Variants of a nanobody against the sulfurtransferase subunit TusB

Target, TusB from a Nitrospirota bacterium: MKKTLVIVTKPLSLAPKHLACALFGQADHVALIQDGVYNNPGGRRAMGGVNIETDGWPDNWSALKDDVSARGVEVGCKLIDYSDLVEAIEAHEKIVTI

Starting nanobody (VHH): QVQLQESGGGLVQAGDSLRLSCAASGRTLSLKTTGWFRQAPGKEREFVAGINFIKSSTHYADFVKGRFTISRDNVKNTVYLQMNSLKPEDTAVYYCAALDRSTRRFRAEDFHYWGQGTQVTVSS

Modelled complex:
Amino acid sequence: MKKTLVIVTKPLSLAPKHLACALFGQADHVALIQDGVYNNPGGRRAMGGVNIETDGWPDNWSALKDDVSARGVEVGCKLIDYSDLVEAIEAHEKIVTI
Amino acid sequence: QVQLQESGGGLVQAGDSLRLSCAASGRTLSLKTTGWFRQAPGKEREFVAGINFIKSSTHYADFVKGRFTISRDNVKNTVYLQMNSLKPEDTAVYYCAALDRSTRRFRAEDFHYWGQGTQVTVSS
């Protein structure tokens, strides 16, 4: 089974719920970069019933720390640097960028 | 500050199963690797199983031979070790450990955060 990394580069307007659910529900990891750091997965049903008792962020999401810092946003996911992003790209067989 | 707490240990018979849990609390967003280690009396602490969060990969010591499975709950900040077909030689204190980077080598000296350990005893 191919391990899938989803890289999100843009703020996603709400796509139809079933499309968002299918994409993120199949991802082994989700990395937010560039304007993708504006996305908040809390409360999104596309993530397979994510519990949002605190920040609502699943453990398989991360955001590039330089992009978060440059935009002054708050995220509830793991922060990564460029070397982490390269390791993610190398470790996953399928890369989907949106 | 990160705190790790293991649970699920106990006394079982050979052939039984146990599931260990490692719950993380505190500044957990920096953690990128979680590993299970064990230490039997008179022995050095040894690697059992590990998971790299960013790389989406799992790793096992050779002695596991498919008997143990590491997994995580993406929502609960909890990592599990499912231990099946337990043998008396699996008797040890099992430790959860975490690291703020990915690694290919699961050496105890490289891990920054440690739980207190949970005793697993397998009798014949």

The modelled site took in the target's Lys78–Ile80 strand, the helix carrying Asp84, Glu87, Ala88 and Ala91, and nearby loops. In the binder's CDR1, Thr28, Leu31 and Lys32 hydrogen-bonded to the strand. In CDR2, Ile54 and Lys55 rested against the helix, while framework residues Arg72 and Asn74 met target Asp59. Numbering is sequential along each chain and follows no antibody scheme.

All structures and outcomes were computed, with binding judged from predicted interfaces rather than measured. Each mutant was made from, and compared with, the best design so far, called the template.

The first mutant, Leu31Gln, lowered predicted affinity sharply. Leu31 had hydrogen-bonded through its backbone to target Lys78, and with glutamine there the nanobody could not be placed reliably. Glutamine has the same backbone, so that bond alone did not explain the loss. The leucine side chain may have helped shape CDR1.

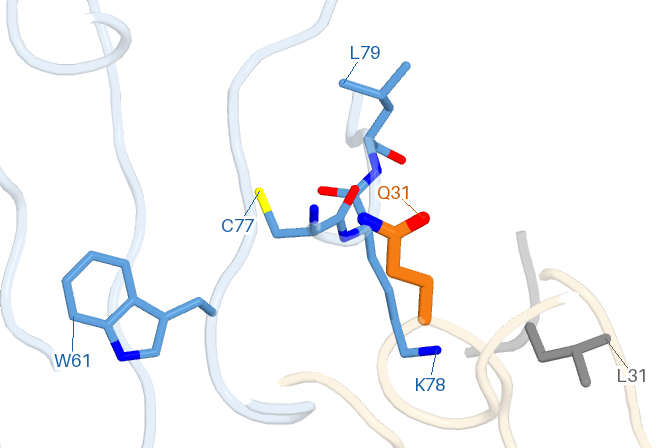
Leu31Gln overlaid on the template pose near target Cys77, Lys78 and Leu79, with the old side chain gray, the new one orange and target residues blue. Dashes in these pictures mark polar contacts in a single prediction; the text goes by what most predictions agree on, which may be fewer bonds.

With Lys32Pro+Phe53Pro+Ser102Asn, predicted affinity fell steeply, and no dependable complex emerged. Lys32 had formed a salt bridge with target Asp84 and a hydrogen bond to the backbone of target Leu79. Phe53 had leaned on target Lys78, while Ser102 in CDR3 had only grazed target Glu87. Proline carries no charge and restricts the backbone, so it may have disturbed either loop, though the three changes could not be separated.

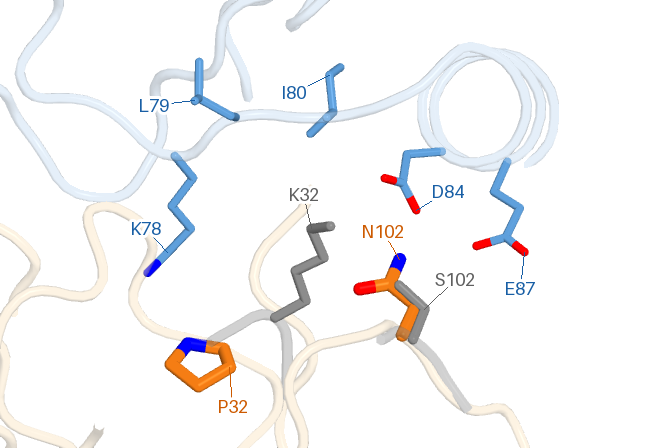
Ser102Asn and Lys32Pro overlaid on the template pose, with target Leu79, Asp84 and Glu87.

Ser30Asp increased predicted affinity, and this mutant became the template. Neither serine nor aspartate kept a steady contact with the target from this CDR1 position. Elsewhere, binder Ile54 gained a backbone hydrogen bond to target His29 and packing against target Glu87. The benefit may have been indirect, since the aspartate's own contacts did not account for it.

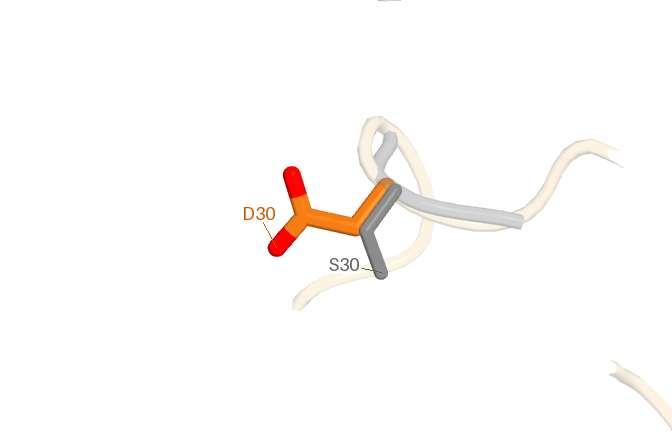
Ser30Asp, with no target residue near enough to be drawn.

Leu29Gln raised predicted affinity and was carried forward alongside Asp30. Leucine had simply rested against target Gly76 and Cys77. Glutamine hydrogen-bonded to the backbone of target Val75 and Cys77, packed against target Cys77 and Leu79, and paired its own backbone with that of Leu79. An amide can satisfy exposed main-chain groups as a hydrocarbon cannot, which probably suited this stretch of the target. The binder's own Val75 also gained contact with target Asp55, although Thr28 lost its bond to target Lys78.

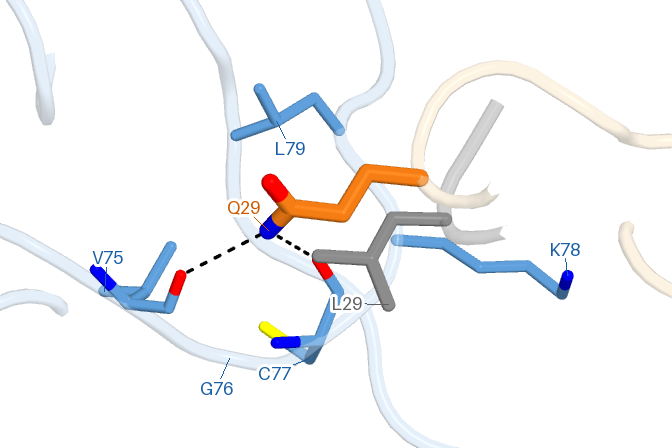
Leu29Gln beside the target segment from Val75 to Leu79.

Phe53Tyr produced a large decrease in predicted affinity. Both rings lay against target Lys78, so the local contact offered no explanation. Binder Gln29 lost its packing on target Cys77, and Ile54 exchanged its contacts with target His29 and Glu87 for one with Ile80. In this template, the added hydroxyl may have altered how the loops sat.

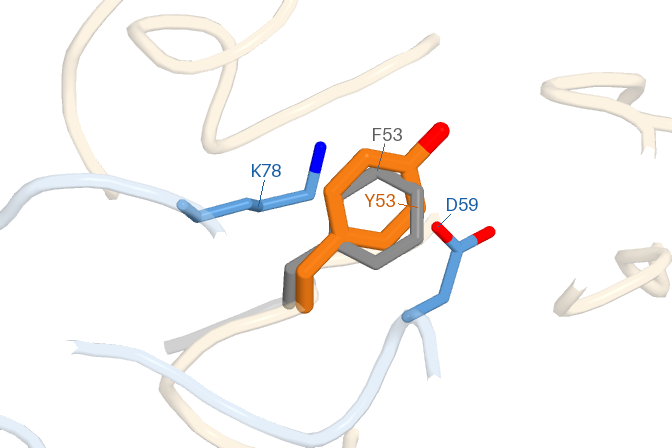
Phe53Tyr with target Asp59 and Lys78.

For Lys32Trp, predicted affinity dropped far below the template's, and the binding position became uncertain. Lysine had bonded to the backbone of target Leu79, packed against target Ile80 and Asp84, and paired its charge with that aspartate. A bulky, neutral indole cannot form the salt bridge. This single change suggested that the site favored a slender, positively charged side chain.

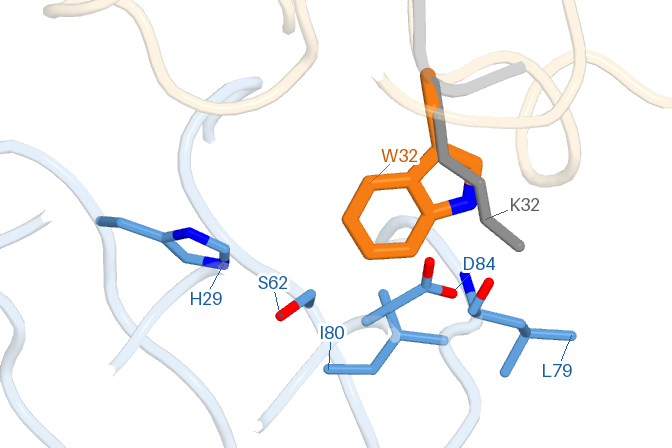
Lys32Trp overlaid on the template pose, with target Leu79, Ile80 and Asp84.

Thr28Asp+Asp30Gln+Ser57Gln greatly decreased predicted affinity and left no well-defined complex. All three original residues had been marginal: Thr28 brushed target Lys78, Asp30 brushed target Lys65 and Leu79, and Ser57 just reached target Lys3. Such light contacts did not explain so large a loss. Removing the previously favorable Asp30 may have contributed, but that change was not isolated.

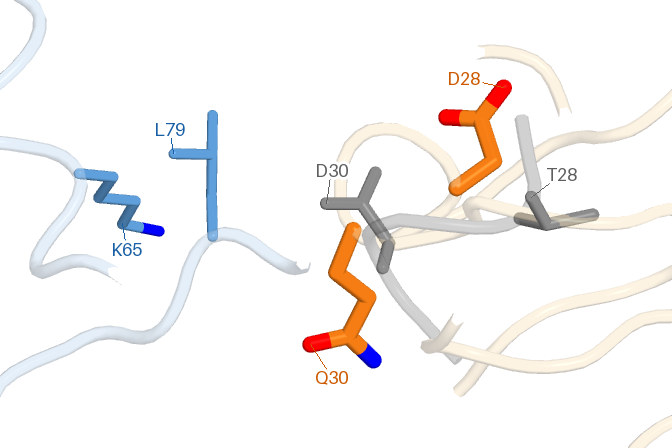
Asp30Gln and Thr28Asp with target Lys65 and Leu79.

Leu31Phe+Lys32Thr+Phe53Ile brought a steep decrease in predicted affinity. Phe31 lacked leucine's backbone bond to target Lys78. Thr32 hydrogen-bonded to that lysine but gave up the contacts with target Leu79, Ile80 and Asp84, and Ile53 traded packing on target Lys78 for a backbone bond to target His29. Although unchanged, binder Gln29 lost its hydrogen bonds to target Val75, Cys77 and Leu79. The new contacts apparently could not make up for the disrupted CDR1 network.

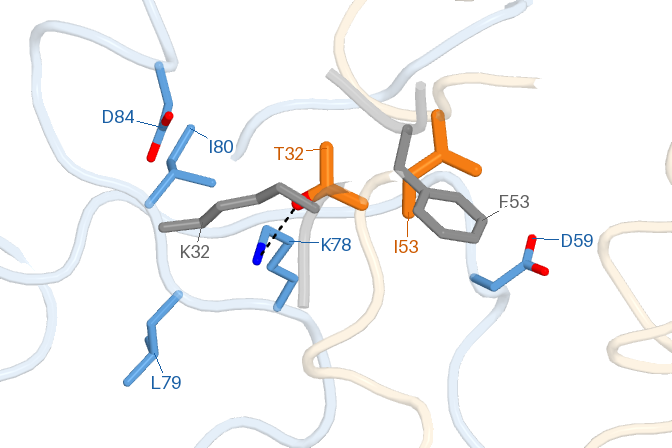
Lys32Thr and Phe53Ile with target Asp59, Lys78, Leu79, Ile80 and Asp84.

After Ile54Leu+Ser56Lys+Ser102His, predicted affinity was much lower, and the nanobody had no settled placement. Ile54 had packed along the target helix at Asp84, Glu87 and Ala88. Ser56 had hydrogen-bonded to target His92 and the backbone of target Asp28, and in this template Ser102 bonded to target Glu87. Larger residues may not have fitted where the serines made these short-range bonds, and leucine's different branching could also have mattered.

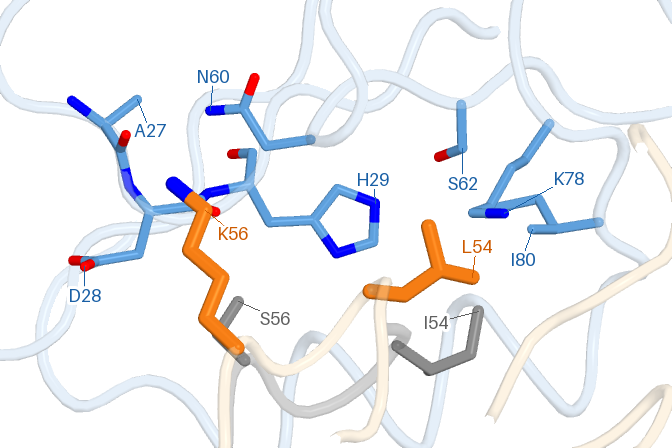
Ile54Leu and Ser56Lys overlaid on the template pose, with target Asp28, His29 and Ile80.

Leu31Gly+Lys32Arg+Ser57Thr cut predicted affinity severely, with no reliable binding mode. The changes affected Leu31 on target Lys78, Lys32 on target Leu79, Ile80 and Asp84, and the faint contact of Ser57 with target Lys3. Keeping a positive charge at position 32 was not enough in this combination. Arginine's broader tip or glycine's flexibility could have unsettled CDR1.

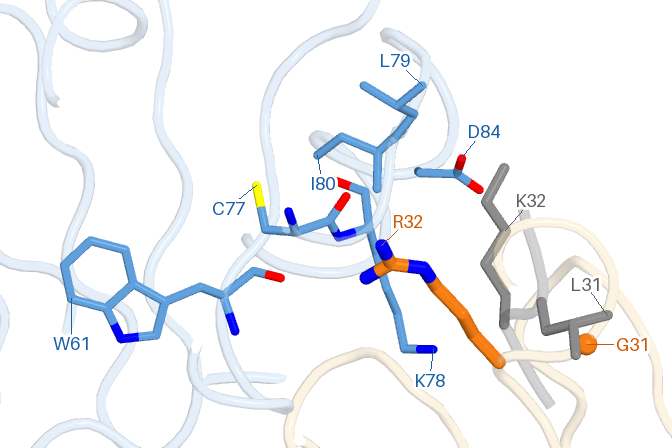
Lys32Arg and Leu31Gly overlaid on the template pose, with target Lys78, Leu79, Ile80 and Asp84.

Ser57Met decreased predicted affinity. Whereas serine had scarcely reached target Lys3, methionine packed against target Ala91, and the nanobody shifted. Binder Asp30 gained a salt bridge to target Lys65, and Phe53 moved from target Lys78 to His29. Meanwhile, Gln29 lost its packing on target Cys77 and Ile54 lost its bond to target His29. The added contacts seemed to cost more than they returned.

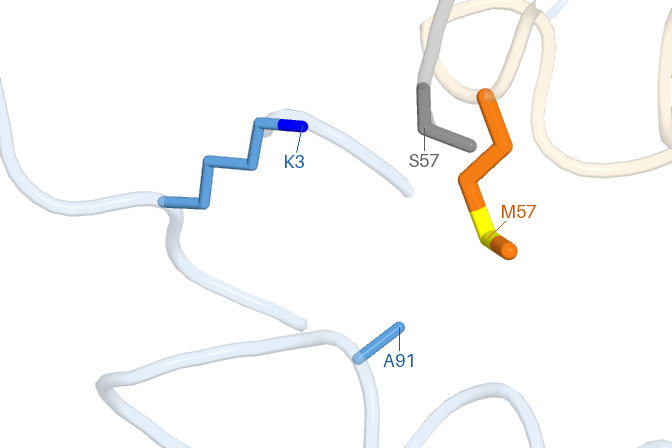
Ser57Met with target Lys3 and Ala91.

With Asp30Tyr+Leu31Asp+Ser102Asn, predicted affinity went down. Tyr30 turned a glancing contact with target Leu79 into packing, Asp31 kept the backbone bond to target Lys78, and Asn102 still bonded to target Glu87. The cost may have lain elsewhere, as binder Gln29 no longer packed against target Cys77 and Ile54 left target His29 and Glu87 for Ile80.

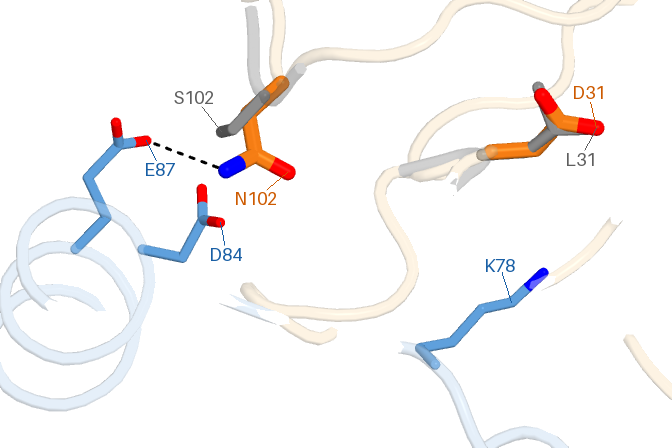
Ser102Asn and Leu31Asp with target Lys78, Asp84 and Glu87.

Phe53Tyr+Lys55Arg+His112Asp gave an increase in predicted affinity, and all three changes entered the template. Tyr53 stayed against target Lys78 and added a backbone hydrogen bond to target His29. Arg55 reproduced lysine's contacts with the target: a backbone bond to Lys3, packing on Glu87 and Ala91, and a salt bridge with Glu87. Position 112 in CDR3 had no lasting contact before or after. Binder Lys32 lost its packing on target Asp84 but kept the salt bridge. Because Phe53Tyr alone had been strongly unfavorable, one or both partner changes probably made the difference, though the contacts did not reveal which.

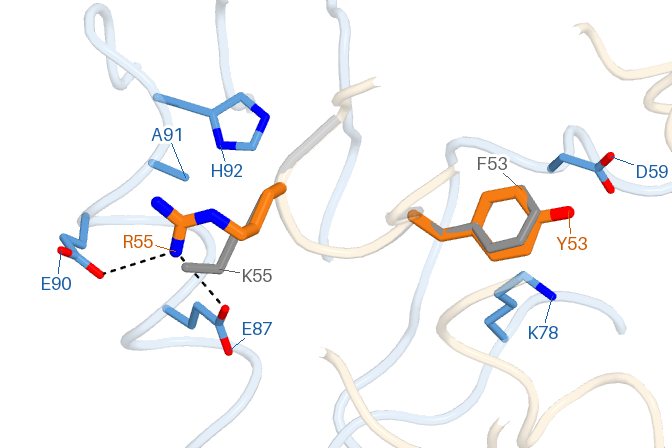
Lys55Arg and Phe53Tyr with target Asp59, Lys78, Glu87 and Ala91.

Gln29Leu+Asp30Leu+Leu31Ile sent predicted affinity far lower, and the complex could not be modelled with confidence. Leucine could not supply the side-chain bonds that Gln29 had made to target Val75 and Cys77. The mutant also removed the charge of Asp30, near target Lys65, and altered Leu31, which had bonded to target Lys78. A wholly hydrophobic run was probably a poor match for the exposed target backbone.

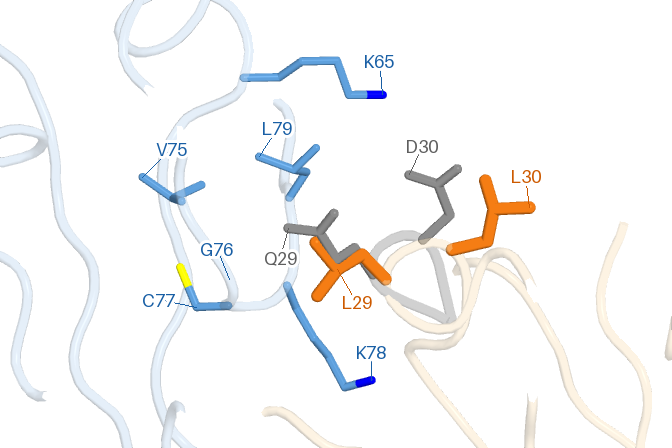
Gln29Leu and Asp30Leu overlaid on the template pose, with target Lys65 and Val75 to Leu79.

Tyr53Gln+Arg55Phe+Ser56Gly caused a large fall in predicted affinity and left the placement unresolved. It took away the ring that lay on target Lys78, the charge paired with target Glu87, and the hydroxyl beside target Asp28 and His92. Any of these losses could have loosened CDR2.

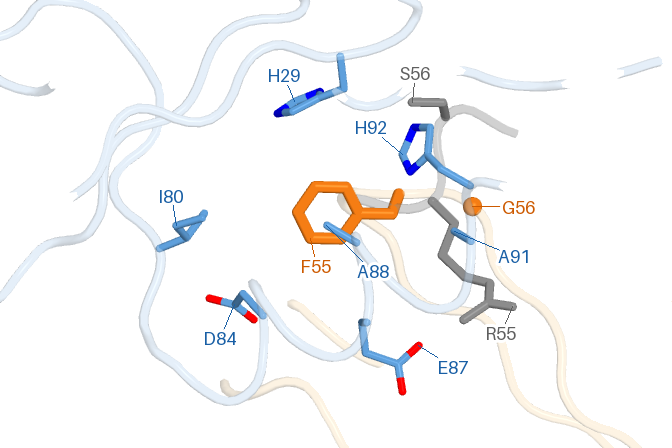
Arg55Phe and Ser56Gly with target His29, Glu87, Ala91 and His92.

Gln29Trp decreased predicted affinity heavily, with no trustworthy pose remaining. Glutamine had fitted against target Gly76, Cys77 and Leu79 while hydrogen-bonding along the target backbone. Tryptophan was probably too bulky and lacked the amide's combination of donor and acceptor, in keeping with glutamine's earlier advantage over leucine.

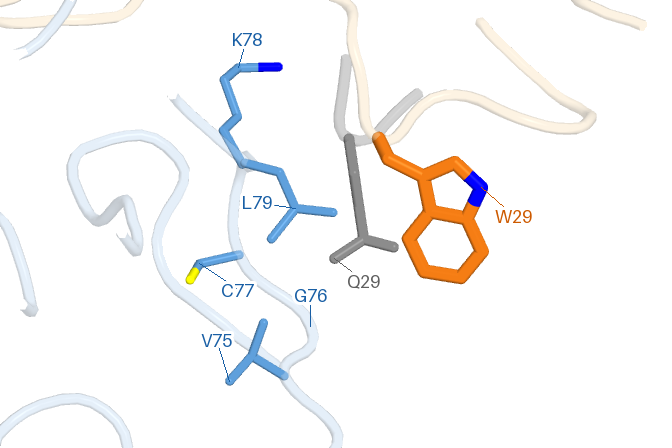
Gln29Trp overlaid on the template pose, with target Val75 to Leu79.

The best design overall carried Leu29Gln+Ser30Asp+Phe53Tyr+Lys55Arg+His112Asp. Its predicted affinity was far higher than that of the starting nanobody, and its interface was modelled with confidence.

Final sequence: QVQLQESGGGLVQAGDSLRLSCAASGRTQDLKTTGWFRQAPGKEREFVAGINYIRSSTHYADFVKGRFTISRDNVKNTVYLQMNSLKPEDTAVYYCAALDRSTRRFRAEDFDYWGQGTQVTVSS

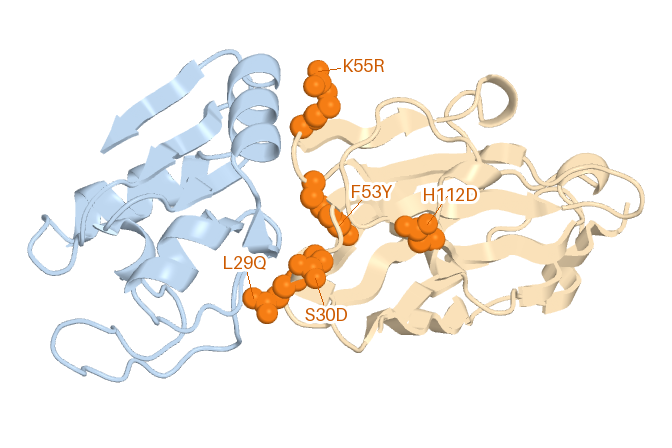
The whole final complex, with the target pale blue, the binder pale orange and the side chains that differ from the start as orange spheres.

Along the target's Val75–Ile80 segment, the predictions favored a CDR1 rich in hydrogen bonds. Binder position 29 did best with glutamine, whose amide reached the target backbone, while Thr28 and Leu31 bonded through their main chains to target Lys78. Lysine was favored at 32, where it linked target Leu79 and Asp84. Aspartate at 30 and leucine at 31 were also preferred, for reasons the contacts left open.

In CDR2, the favored design placed an aromatic ring at 53 against target Lys78, isoleucine at 54 on the helix, a long positive side chain at 55 opposite target Glu87, and a small hydroxyl at 56 by target Asp28 and His92. Ser102 added a bond to target Glu87, and framework Arg72 and Asn74 rested on target Asp59. The evidence for positions 54 to 56 and 102 came only from combined changes, and Tyr53 was favored only together with Arg55 and Asp112.

The predictions argued against tryptophan at 29 or 32, glutamine at 31, methionine at 57, and combinations that put prolines in the contact loops or removed the charges facing target Asp84 and Glu87. New contacts at the rim did not pay when Gln29 and Ile54 lost some of theirs.